# Mutating a minibinder against Amycolatopsis cytidylate kinase

The target was cytidylate kinase from Amycolatopsis, a member of the enzyme family that phosphorylates CMP. The site considered here was a largely helical surface with adjoining loops, where arginines lie among hydrophobic and aromatic side chains.

Target sequence: MARKNKVLISGWTAAGKTTHARLAAAELGWTYLDMSPVMKELTAVNGSRDWTPEQDDIRRRNRAIDIEADRRMLEMVSSGSSIIVDAWLQPWLYRSASAVRLWLGSSRTARTRKCAVSGLRHHEHLSGRQAAKVIRRKDGFARRQFARLYGIRFGYDPTLFDLHIDNSAYIAETSIAASDAGIREFQPVLMRRLEALLEAGSRR

The binder was a helical miniprotein of 79 residues, which at the outset could not be placed on the target with confidence.

Starting binder sequence: MDEVVKEFYEFVEKHKNDPSFKKIIKKVAKKLGKDNKRIEKLLSHVADNPDALETLFHSFSEEEQKEILKKLKEEAKKQ

Computed backbone of the complex, before any changes:
């Protein structure tokens, strides 16, 4: 009975959630939603990046910011149709059968490469060790915050997610060209799996 | 907005400044925890934060939401 009209994408830092969520929204003709605009508004931090250490510092001091951001996102998800949601915790917070819950898996090695490539795109040259440290810091902060706020243990949960897809093989080296090629190669794989789930839900 | 969620928000708004609010949430969490440990763990965790409680309520199934709200209303009447 329930039609699948929402996709909620989660995964660890640098798994490619934002990139692939935006591409999926464009391919489906759906709306892309993420936490970044809400978080920038609530922390009053301006800039071109989706995340900054300054935002993390503000959030660390004031749990109410994260709670309000989650609430605003949840209201948009609940009222929305034909949406792709790039948010860490929304799969746990929005439990309706109308959503496909997707965990985007990526090995530590692949995520480290993608993190370093993200640095290159912003003219920041991170060693592999430095990129790994960024990932550990962001993942650790997110894990600790979700446990503090709601008692939720963040991570892949096969009882919660409808789809688990791994993109580890799609970045063999730390370069913008390799990352772009991997994105182009992986996206059709993701969309075939996702569309199959969306079609199965709509046959009813 | 789902009717059960709307009623839950109204319940929290009505009771959140009551000194007994935290006790009501925790007591219901323990009662429901006999059959559902996840409900007990999560409700107990957020009992002292009405905003987190409202957000977390969405993480429960519709059936769980109805049972939580029913038990909260019953417990609040005893106060």
């Amino acid at each position: 009975m329930a039609r699948k009209n929402k996709v909620l994408i989660s995964g660890w830092t640098a798994a490619g959630k934002t990139t692939h969520a935006r591409l999926a929204a464009a391919e489906l003709g759906w709306t892309y939603l993420d936490m970044s605009p809400v978080m920038k508004e609530l922390t009053a931090v301006n800039g071109s990046r989706d995340w900054t250490p300054e935002q993390d510092d503000i959030r660390r001091r004031n749990r109410a910011i994260d709670i309000e951001a989650d609430r605003r996102m949840l209201e948009m998800v609940s009222s929305g149709s034909s949406i792709i949601v790039d948010a860490w915790l929304q799969p746990w917070l929005y439990r309706s059968a109308s959503a496909v819950r997707l965990w985007l898996g990526s090995s530590r090695t692949a995520r480290t490469r993608k993190c370093a490539v993200s640095g290159l795109r912003h003219h920041e040259h991170l060693s592999g060790r430095q990129a790994a440290k960024v990932i550990r810091r962001k993942d650790g902060f997110a894990r600790r915050q979700f446990a503090r706020l709601y008692g939720i243990r963040f991570g892949y949960d096969p009882t919660l997610f409808d789809l688990h897809i791994d993109n580890s093989a799609y970045i063999a080296e730390t370069s913008i060209a390799a990352s772009d090629a991997g994105i182009r190669e992986f996206q059709p794989v993701l969309m075939r799996r996702l569309e199959a789930l969306l079609e199965a839900g709509s046959r009813r | 907005m789902d009717e059960v969620v709307k009623e839950f928000y109204e319940f929290v708004e009505k009771h959140k400044n009551d000194p007994s609010f935290k006790k009501i949430i925790k007591k219901v969490a323990k009662k429901l925890g006999k059959d559902n440990k996840r409900i007990e763990k999560l409700l107990s965790h957020v009992a002292d934060n009405p905003d987190a409680l409202e957000t977390l309520f969405h993480s429960f199934s519709e059936e769980e939401q109805k049972e939580i709200l029913k038990k909260l209303k019953e417990e609040a009447k005893k106060q």

All structures and effects below came from comparing computer predictions of the complex, and none was measured. Each mutant was built on the running best and judged against it. Mutations always refer to the binder.

## Mutant 1: A52K, L56A, K77E

A52 and L56 lay in the binder's helix 4, and K77 in helix 5. With the starting pose uncertain, none had identifiable partners. The triple mutant was predicted to bind less strongly. It had no reliable pose either, so contacts could not explain the loss, and no single mutation could be blamed. The starting design remained the running best.

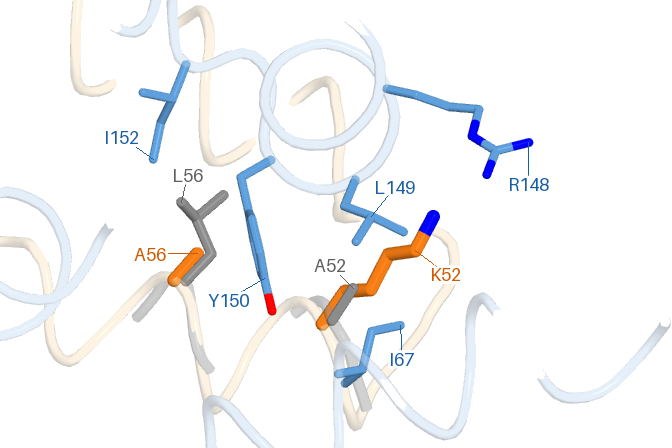
A52K and L56A near target I67, R148, L149, Y150 and I152, with old side chains in gray, new ones in orange and target residues in blue. These views use one predicted model apiece and draw its polar contacts as dashes; only those that persist from model to model count as bonds in the text.

## Mutant 2: K41R, A52L, S59K

This set exchanged one basic residue for another in helix 3, and put a larger hydrophobic side chain and a positive charge on helix 4. The old residues again had no assignable contacts. The short version for this trio: worse predicted binding. Its placement stayed uncertain, leaving no structural explanation, and it was dropped.

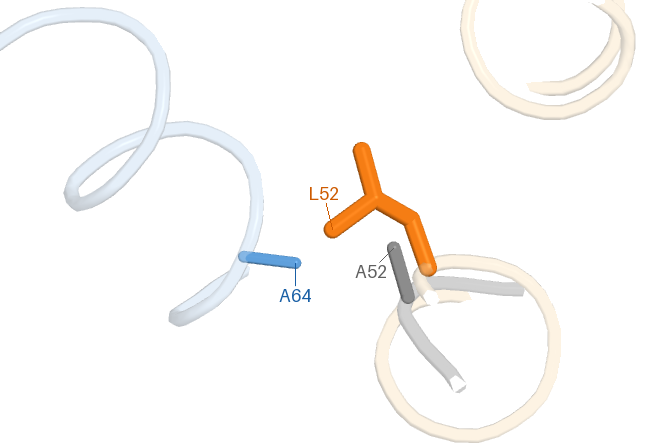
A52L near target A64, with the old binder laid onto the new pose.

## Mutant 3: T55V, L56A, S59Q

All three positions lay on helix 4, still without known partners. Valine replaced threonine's hydroxyl with a methyl, alanine shortened the leucine, and glutamine extended the polar reach of serine. In the prediction, the combination greatly stabilized the complex with the target.

A credible pose appeared. V55 rested against target L93 and Y150, and A56 also touched Y150. Q59 hydrogen-bonded to the Y150 backbone and lay against target I152. A nonpolar patch beside a well-placed polar group plausibly suited this surface, although the credit could not be divided. L56A had also been in mutant 1, so it did not ensure a gain. All three mutations entered the running best.

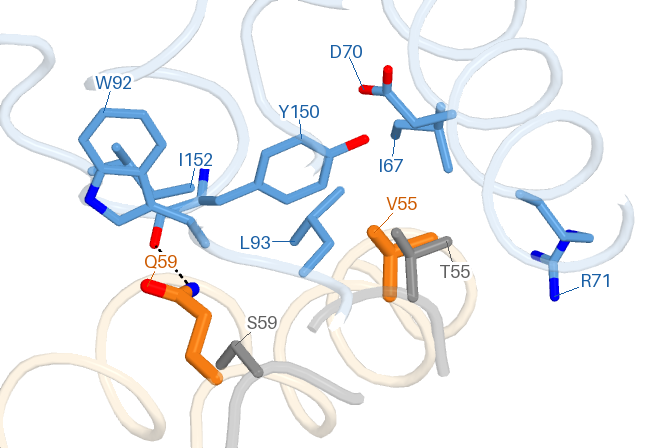
T55V and S59Q among target I67, D70, R71, W92, L93, Y150 and I152.

## Mutant 4: V55I

V55, in contact with target L93 and Y150, became isoleucine, which is likewise branched but one carbon larger. The V55I variant was predicted to bind much more strongly. I55 kept those partners and also reached target R71. The extra carbon presumably filled space that valine had left open, since an arginine's aliphatic stem can serve as a packing surface. This mutant became the running best.

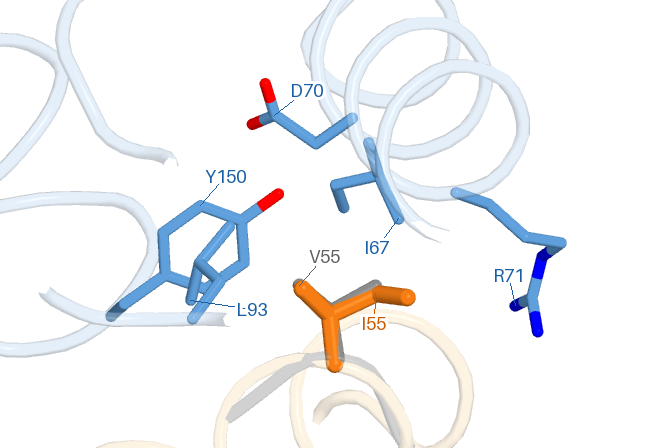
V55I beside target I67, D70, R71, L93 and Y150.

## Mutant 5: Q59M

Q59 had hydrogen-bonded to the backbone of target Y150 and touched I152. Methionine offered similar length without the amide. The short version for Q59M: weaker predicted binding.

M59 contacted target W92, L93, Y150 and I152, and its backbone hydrogen-bonded to R95. However, the bond to the Y150 backbone was gone, and binder A56 lost touch with Y150. The added packing from this flexible side chain apparently did not repay those losses. Glutamine stayed.

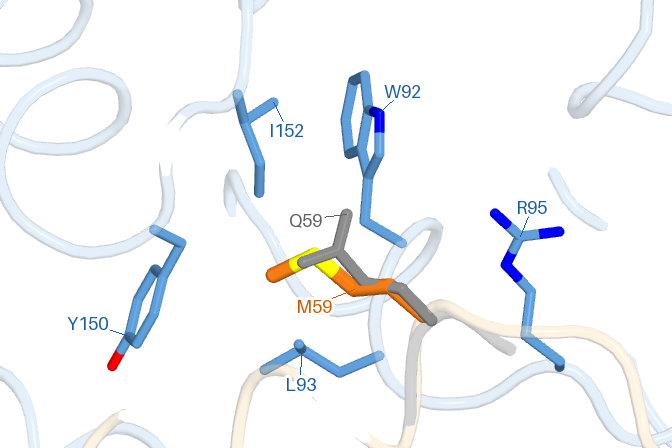
Q59M with target W92, L93, R95, Y150 and I152.

## Mutant 6: E54D

E54 in helix 4 had formed a salt bridge with target R71. Aspartate kept the charge on a shorter side chain. The mutation was predicted to destabilize the complex.

D54 still paired with R71. Elsewhere, binder H45 gained a hydrogen bond to the target's L149 backbone, and binder N49 and D51 engaged target R63, while A56 lost its Y150 contact. The shorter acid may have required a shift that loosened the packing, but the contacts did not clearly explain the result. E54 was retained.

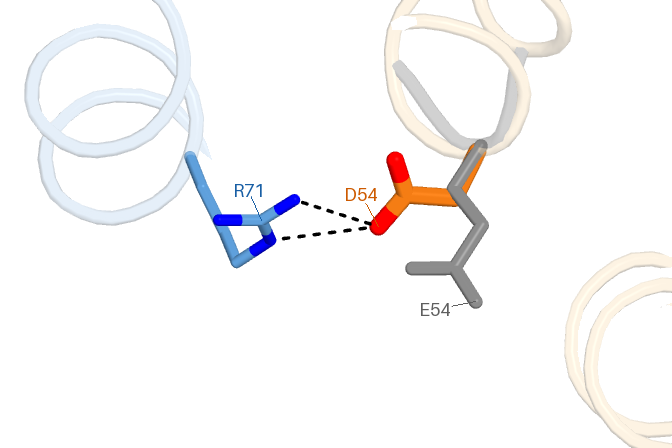
E54D and target R71.

## Mutant 7: R38E

R38 in helix 3 had sat close to target R95, placing like charges together. Glutamate reversed the binder's charge there. The R38E variant was expected from the model to bind about as strongly as the running best.

E38 found no persistent partner, and binder L42 lost contact with target G151. Any repulsion between the arginines may have been mild, as it often is when water screens flexible side chains. The mutation was not adopted.

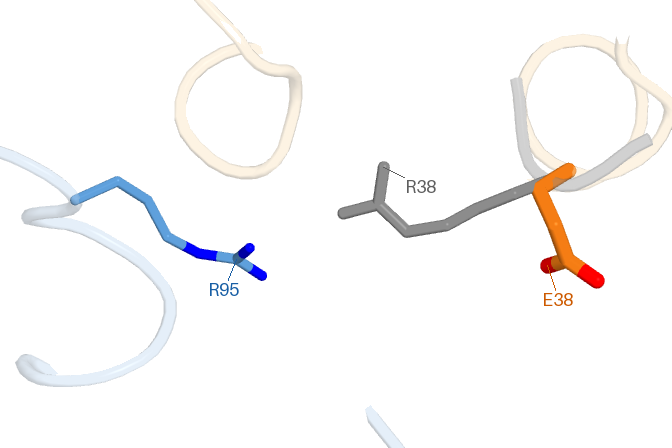
R38E and target R95.

## Mutant 8: H45A, D51W, E54D

H45 in helix 3 had hydrogen-bonded to the backbone of target A147 and R148 and leaned against Y150 and G151. D51 and E54 in helix 4 had both formed salt bridges with target R71. The short version for these mutations: far worse computed binding.

The binder could no longer be positioned reliably. Removing the histidine ring, replacing an acid with a bulky aromatic and shortening another acid probably disturbed too much at once. E54D alone had been unfavorable, but the shares of the other two could not be separated. None was kept.

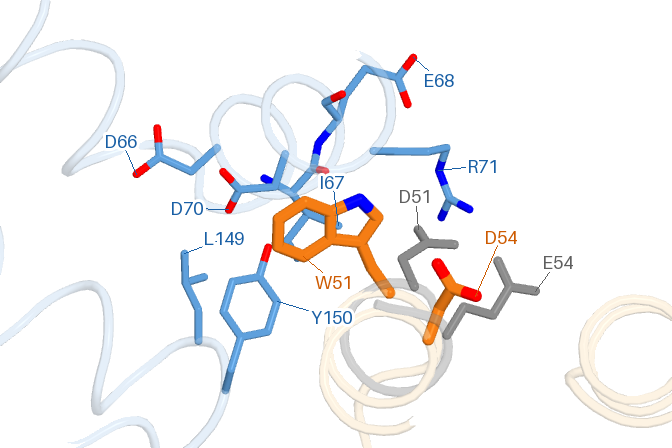
D51W and E54D laid onto the earlier design's pose, near target D66, I67, E68, D70, R71, L149 and Y150.

## Mutant 9: H45W

Here H45 alone, with its bonds to the target's A147 and R148 backbone and its contacts with Y150 and G151, gave way to a larger ring. The modelled effect was a strong destabilization of the complex.

W45 lay against target A147, R148, Y150 and G151 but made none of the histidine's hydrogen bonds. Binder L42 lost G151 and A56 lost Y150, although N49 and D51 picked up target R63 and D51 touched I67. The indole was probably too large to present a hydrogen-bonding group to this stretch of backbone while preserving the surrounding fit. Histidine stayed.

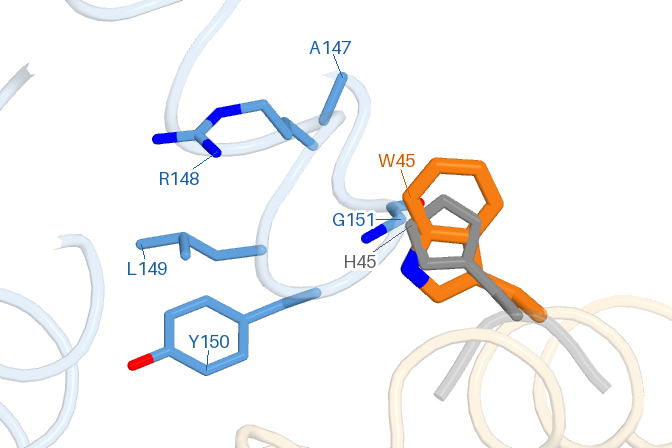
H45W against target A147, R148, L149, Y150 and G151.

## Mutant 10: H45Q

The same histidine, which combined backbone hydrogen bonds with packing near target Y150, was exchanged for a flexible amide. The H45Q variant was computed to bind less strongly.

Q45 kept a hydrogen bond to the A147 backbone, but lost the bond to R148 and the contacts with Y150 and G151. Together with H45W, this suggested that the position needed both hydrogen bonding and a compact ring, with each substitute supplying only part of what histidine did. The running best was unchanged.

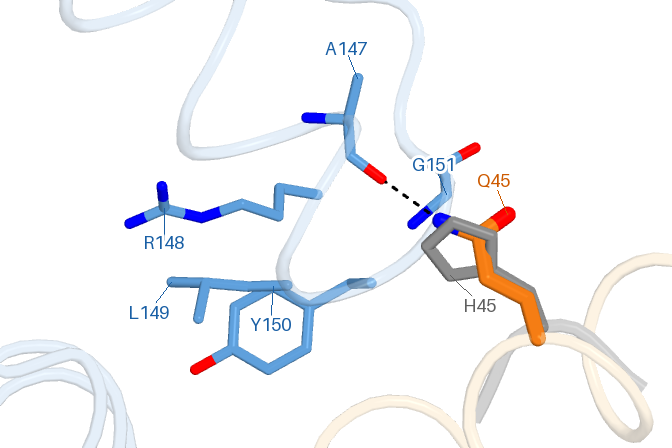
H45Q against target A147, R148, L149, Y150 and G151.

## Mutant 11: Q59S

This mutation restored the starting serine in place of the glutamine that reached target Y150 and I152. The short version for Q59S: poorer modelled binding.

S59 made only a hydrogen bond from its own backbone to target R95, and its side chain was presumably too short to reach glutamine's partners. The reversion isolated position 59 and supported a contribution from S59Q, at least with I55 present. Q59 was kept.

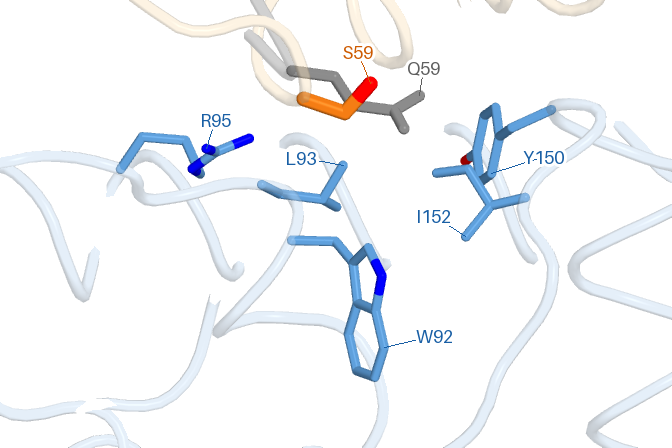
Q59S with target W92, L93, R95, Y150 and I152.

## Mutant 12: Q59W

Tryptophan, the largest side chain, replaced Q59 and its contacts with the target's Y150 backbone and I152. In the model, this severely destabilized the complex.

W59 touched target W92 and I152 and made the backbone hydrogen bond to R95, but had no contact with Y150. The rigid double ring may have been unable to settle into the space beside that residue. It was discarded.

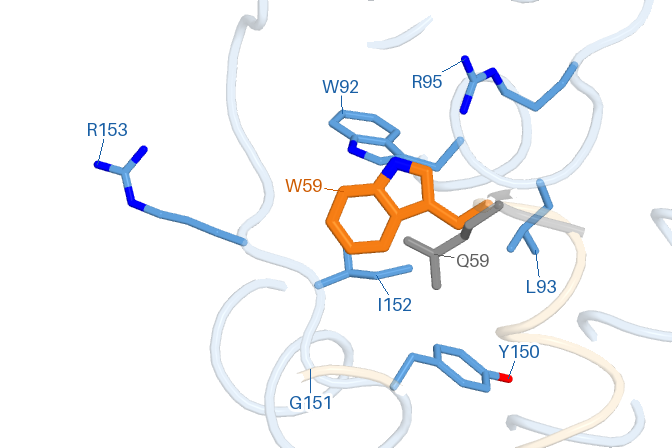
Q59W among target W92, L93, R95, Y150, G151, I152 and R153.

## Mutant 13: L53A

L53 in helix 4 had made no lasting contact with the target, and was trimmed to alanine. The L53A variant was predicted to bind more strongly.

A53 made no such contact either, but other binder residues changed. H45 gained contact with target L149, N49 hydrogen-bonded to R63 and D51 formed a salt bridge with R63, while L42 lost G151. The smaller side chain may have let the binder's helices settle differently. The R63 contacts had also appeared in the less favorable E54D and H45W mutants, so they were not a sufficient explanation. L53A joined the running best.

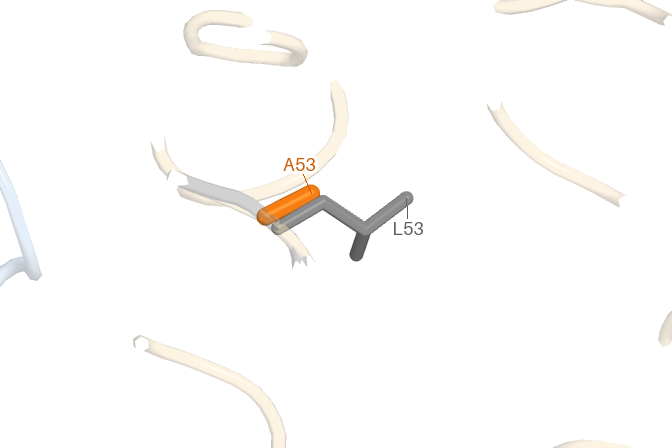
L53A, with no target residue close enough to be drawn.

## Mutant 14: Q59F

In this running best, Q59 hydrogen-bonded to the target's Y150 backbone, touched I152 and bonded through its own backbone to R95. Phenylalanine introduced a single nonpolar ring. The short version for Q59F: no real change in predicted binding.

F59 kept the R95 bond and nestled among target L89, W92, L93, Y150 and I152. Binder L42 gained contacts with G151 and I152, and H58 bonded to the L93 backbone, while A52 lost L149. Broad packing seemed to offset the missing amide bond, as methionine and tryptophan had failed to do, though those were tested before L53A. Glutamine stayed.

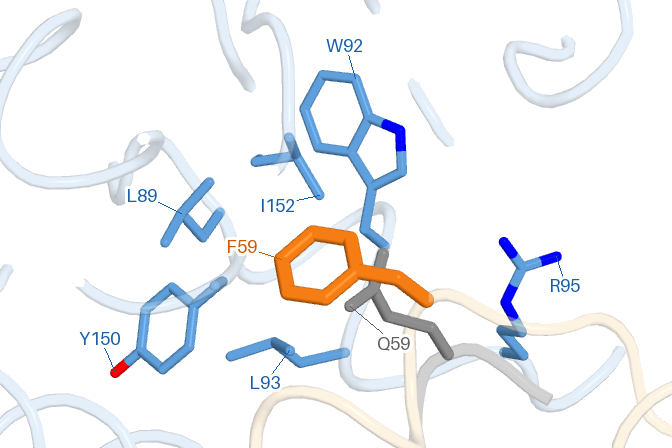
Q59F among target L89, W92, L93, R95, Y150 and I152.

## Mutant 15: D51F

D51, now paired with target R63 and touching I67, was replaced by an uncharged aromatic. The predicted outcome was a much less stable complex.

F51 only grazed I67, and the salt bridge disappeared. The loss spread through the binder, as N49 lost target R63, A52 lost I67 and H45 lost L149. The acid had probably helped hold this end of helix 4 in place, and the ring offered little packing in return. D51 was retained.

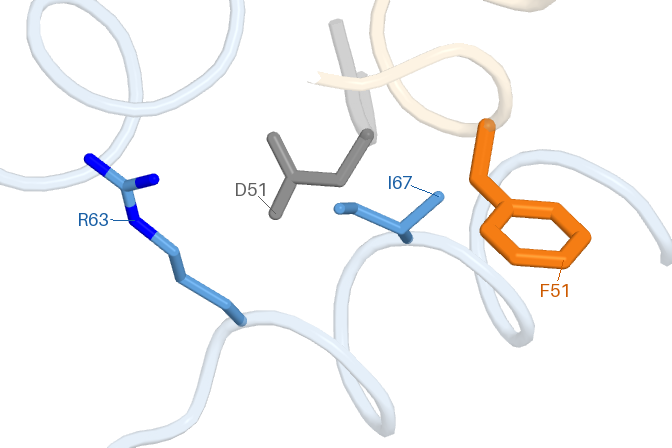
D51F beside target R63 and I67.

## Mutant 16: I55N

I55 had been seated against target R71, L93 and Y150. Asparagine substituted a polar group of broadly similar size. The I55N variant was predicted to bind far less strongly.

No trustworthy pose remained. An amide would be costly to bury among these nonpolar surfaces, an inference consistent with the earlier gain from valine to isoleucine. I55 stayed.

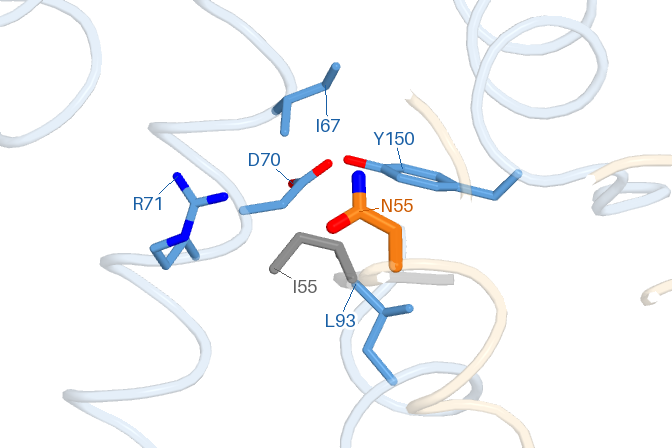
I55N laid onto the earlier design's pose, near target I67, D70, R71, L93 and Y150.

## Mutant 17: R38E

R38 still lay near the like-charged target R95, and the reversal was repeated with L53A present. The short version for R38E: computed binding about the same. E38 again formed no stable contact, suggesting that this charge mattered little in either background. Arginine stayed.

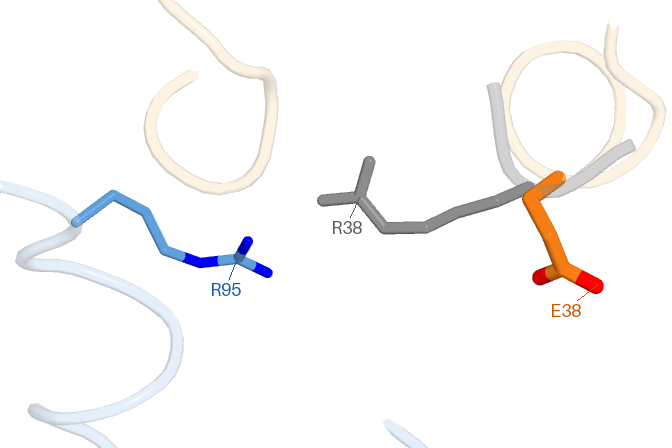
R38E with target R95.

## The resulting design

The best design overall was mutant 13, which differed from the start by L53A, T55I, L56A and S59Q. It had a confidently modelled interface and was predicted to bind far better than the starting binder.

Final binder sequence: MDEVVKEFYEFVEKHKNDPSFKKIIKKVAKKLGKDNKRIEKLLSHVADNPDAAEIAFHQFSEEEQKEILKKLKEEAKKQ

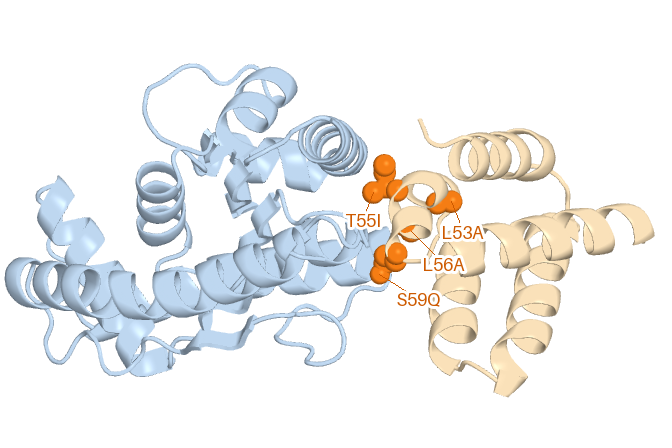
The whole final complex, with the target in pale blue, the binder in pale orange and the side chains that differ from the start as orange spheres.

## What the predictions favored for this target

The predictions favored a hydrophobic center on binder helix 4, gathered around target Y150. Position 55 did best with isoleucine, which reached target R71, L93 and Y150. A52 and A56 lay against Y150 and H58 against L74 and L93, although their individual contributions were not isolated. Away from direct contact, alanine was preferred to leucine at 53.

The target backbone from A147 to G151 favored well-fitted hydrogen-bonding partners. Histidine at binder position 45 both bonded and packed there. Position 59 favored glutamine, with phenylalanine a comparable alternative relying on packing. The target's arginines favored acids, with binder D51, supported by N49, facing R63, and the longer E54 facing R71.

The changes to avoid were a polar amide at 55, tryptophan at 45 or 59, glutamine at 45, serine or methionine at 59, an aromatic in place of D51, and shortening E54. Reversing the charge at 38 brought no predicted benefit.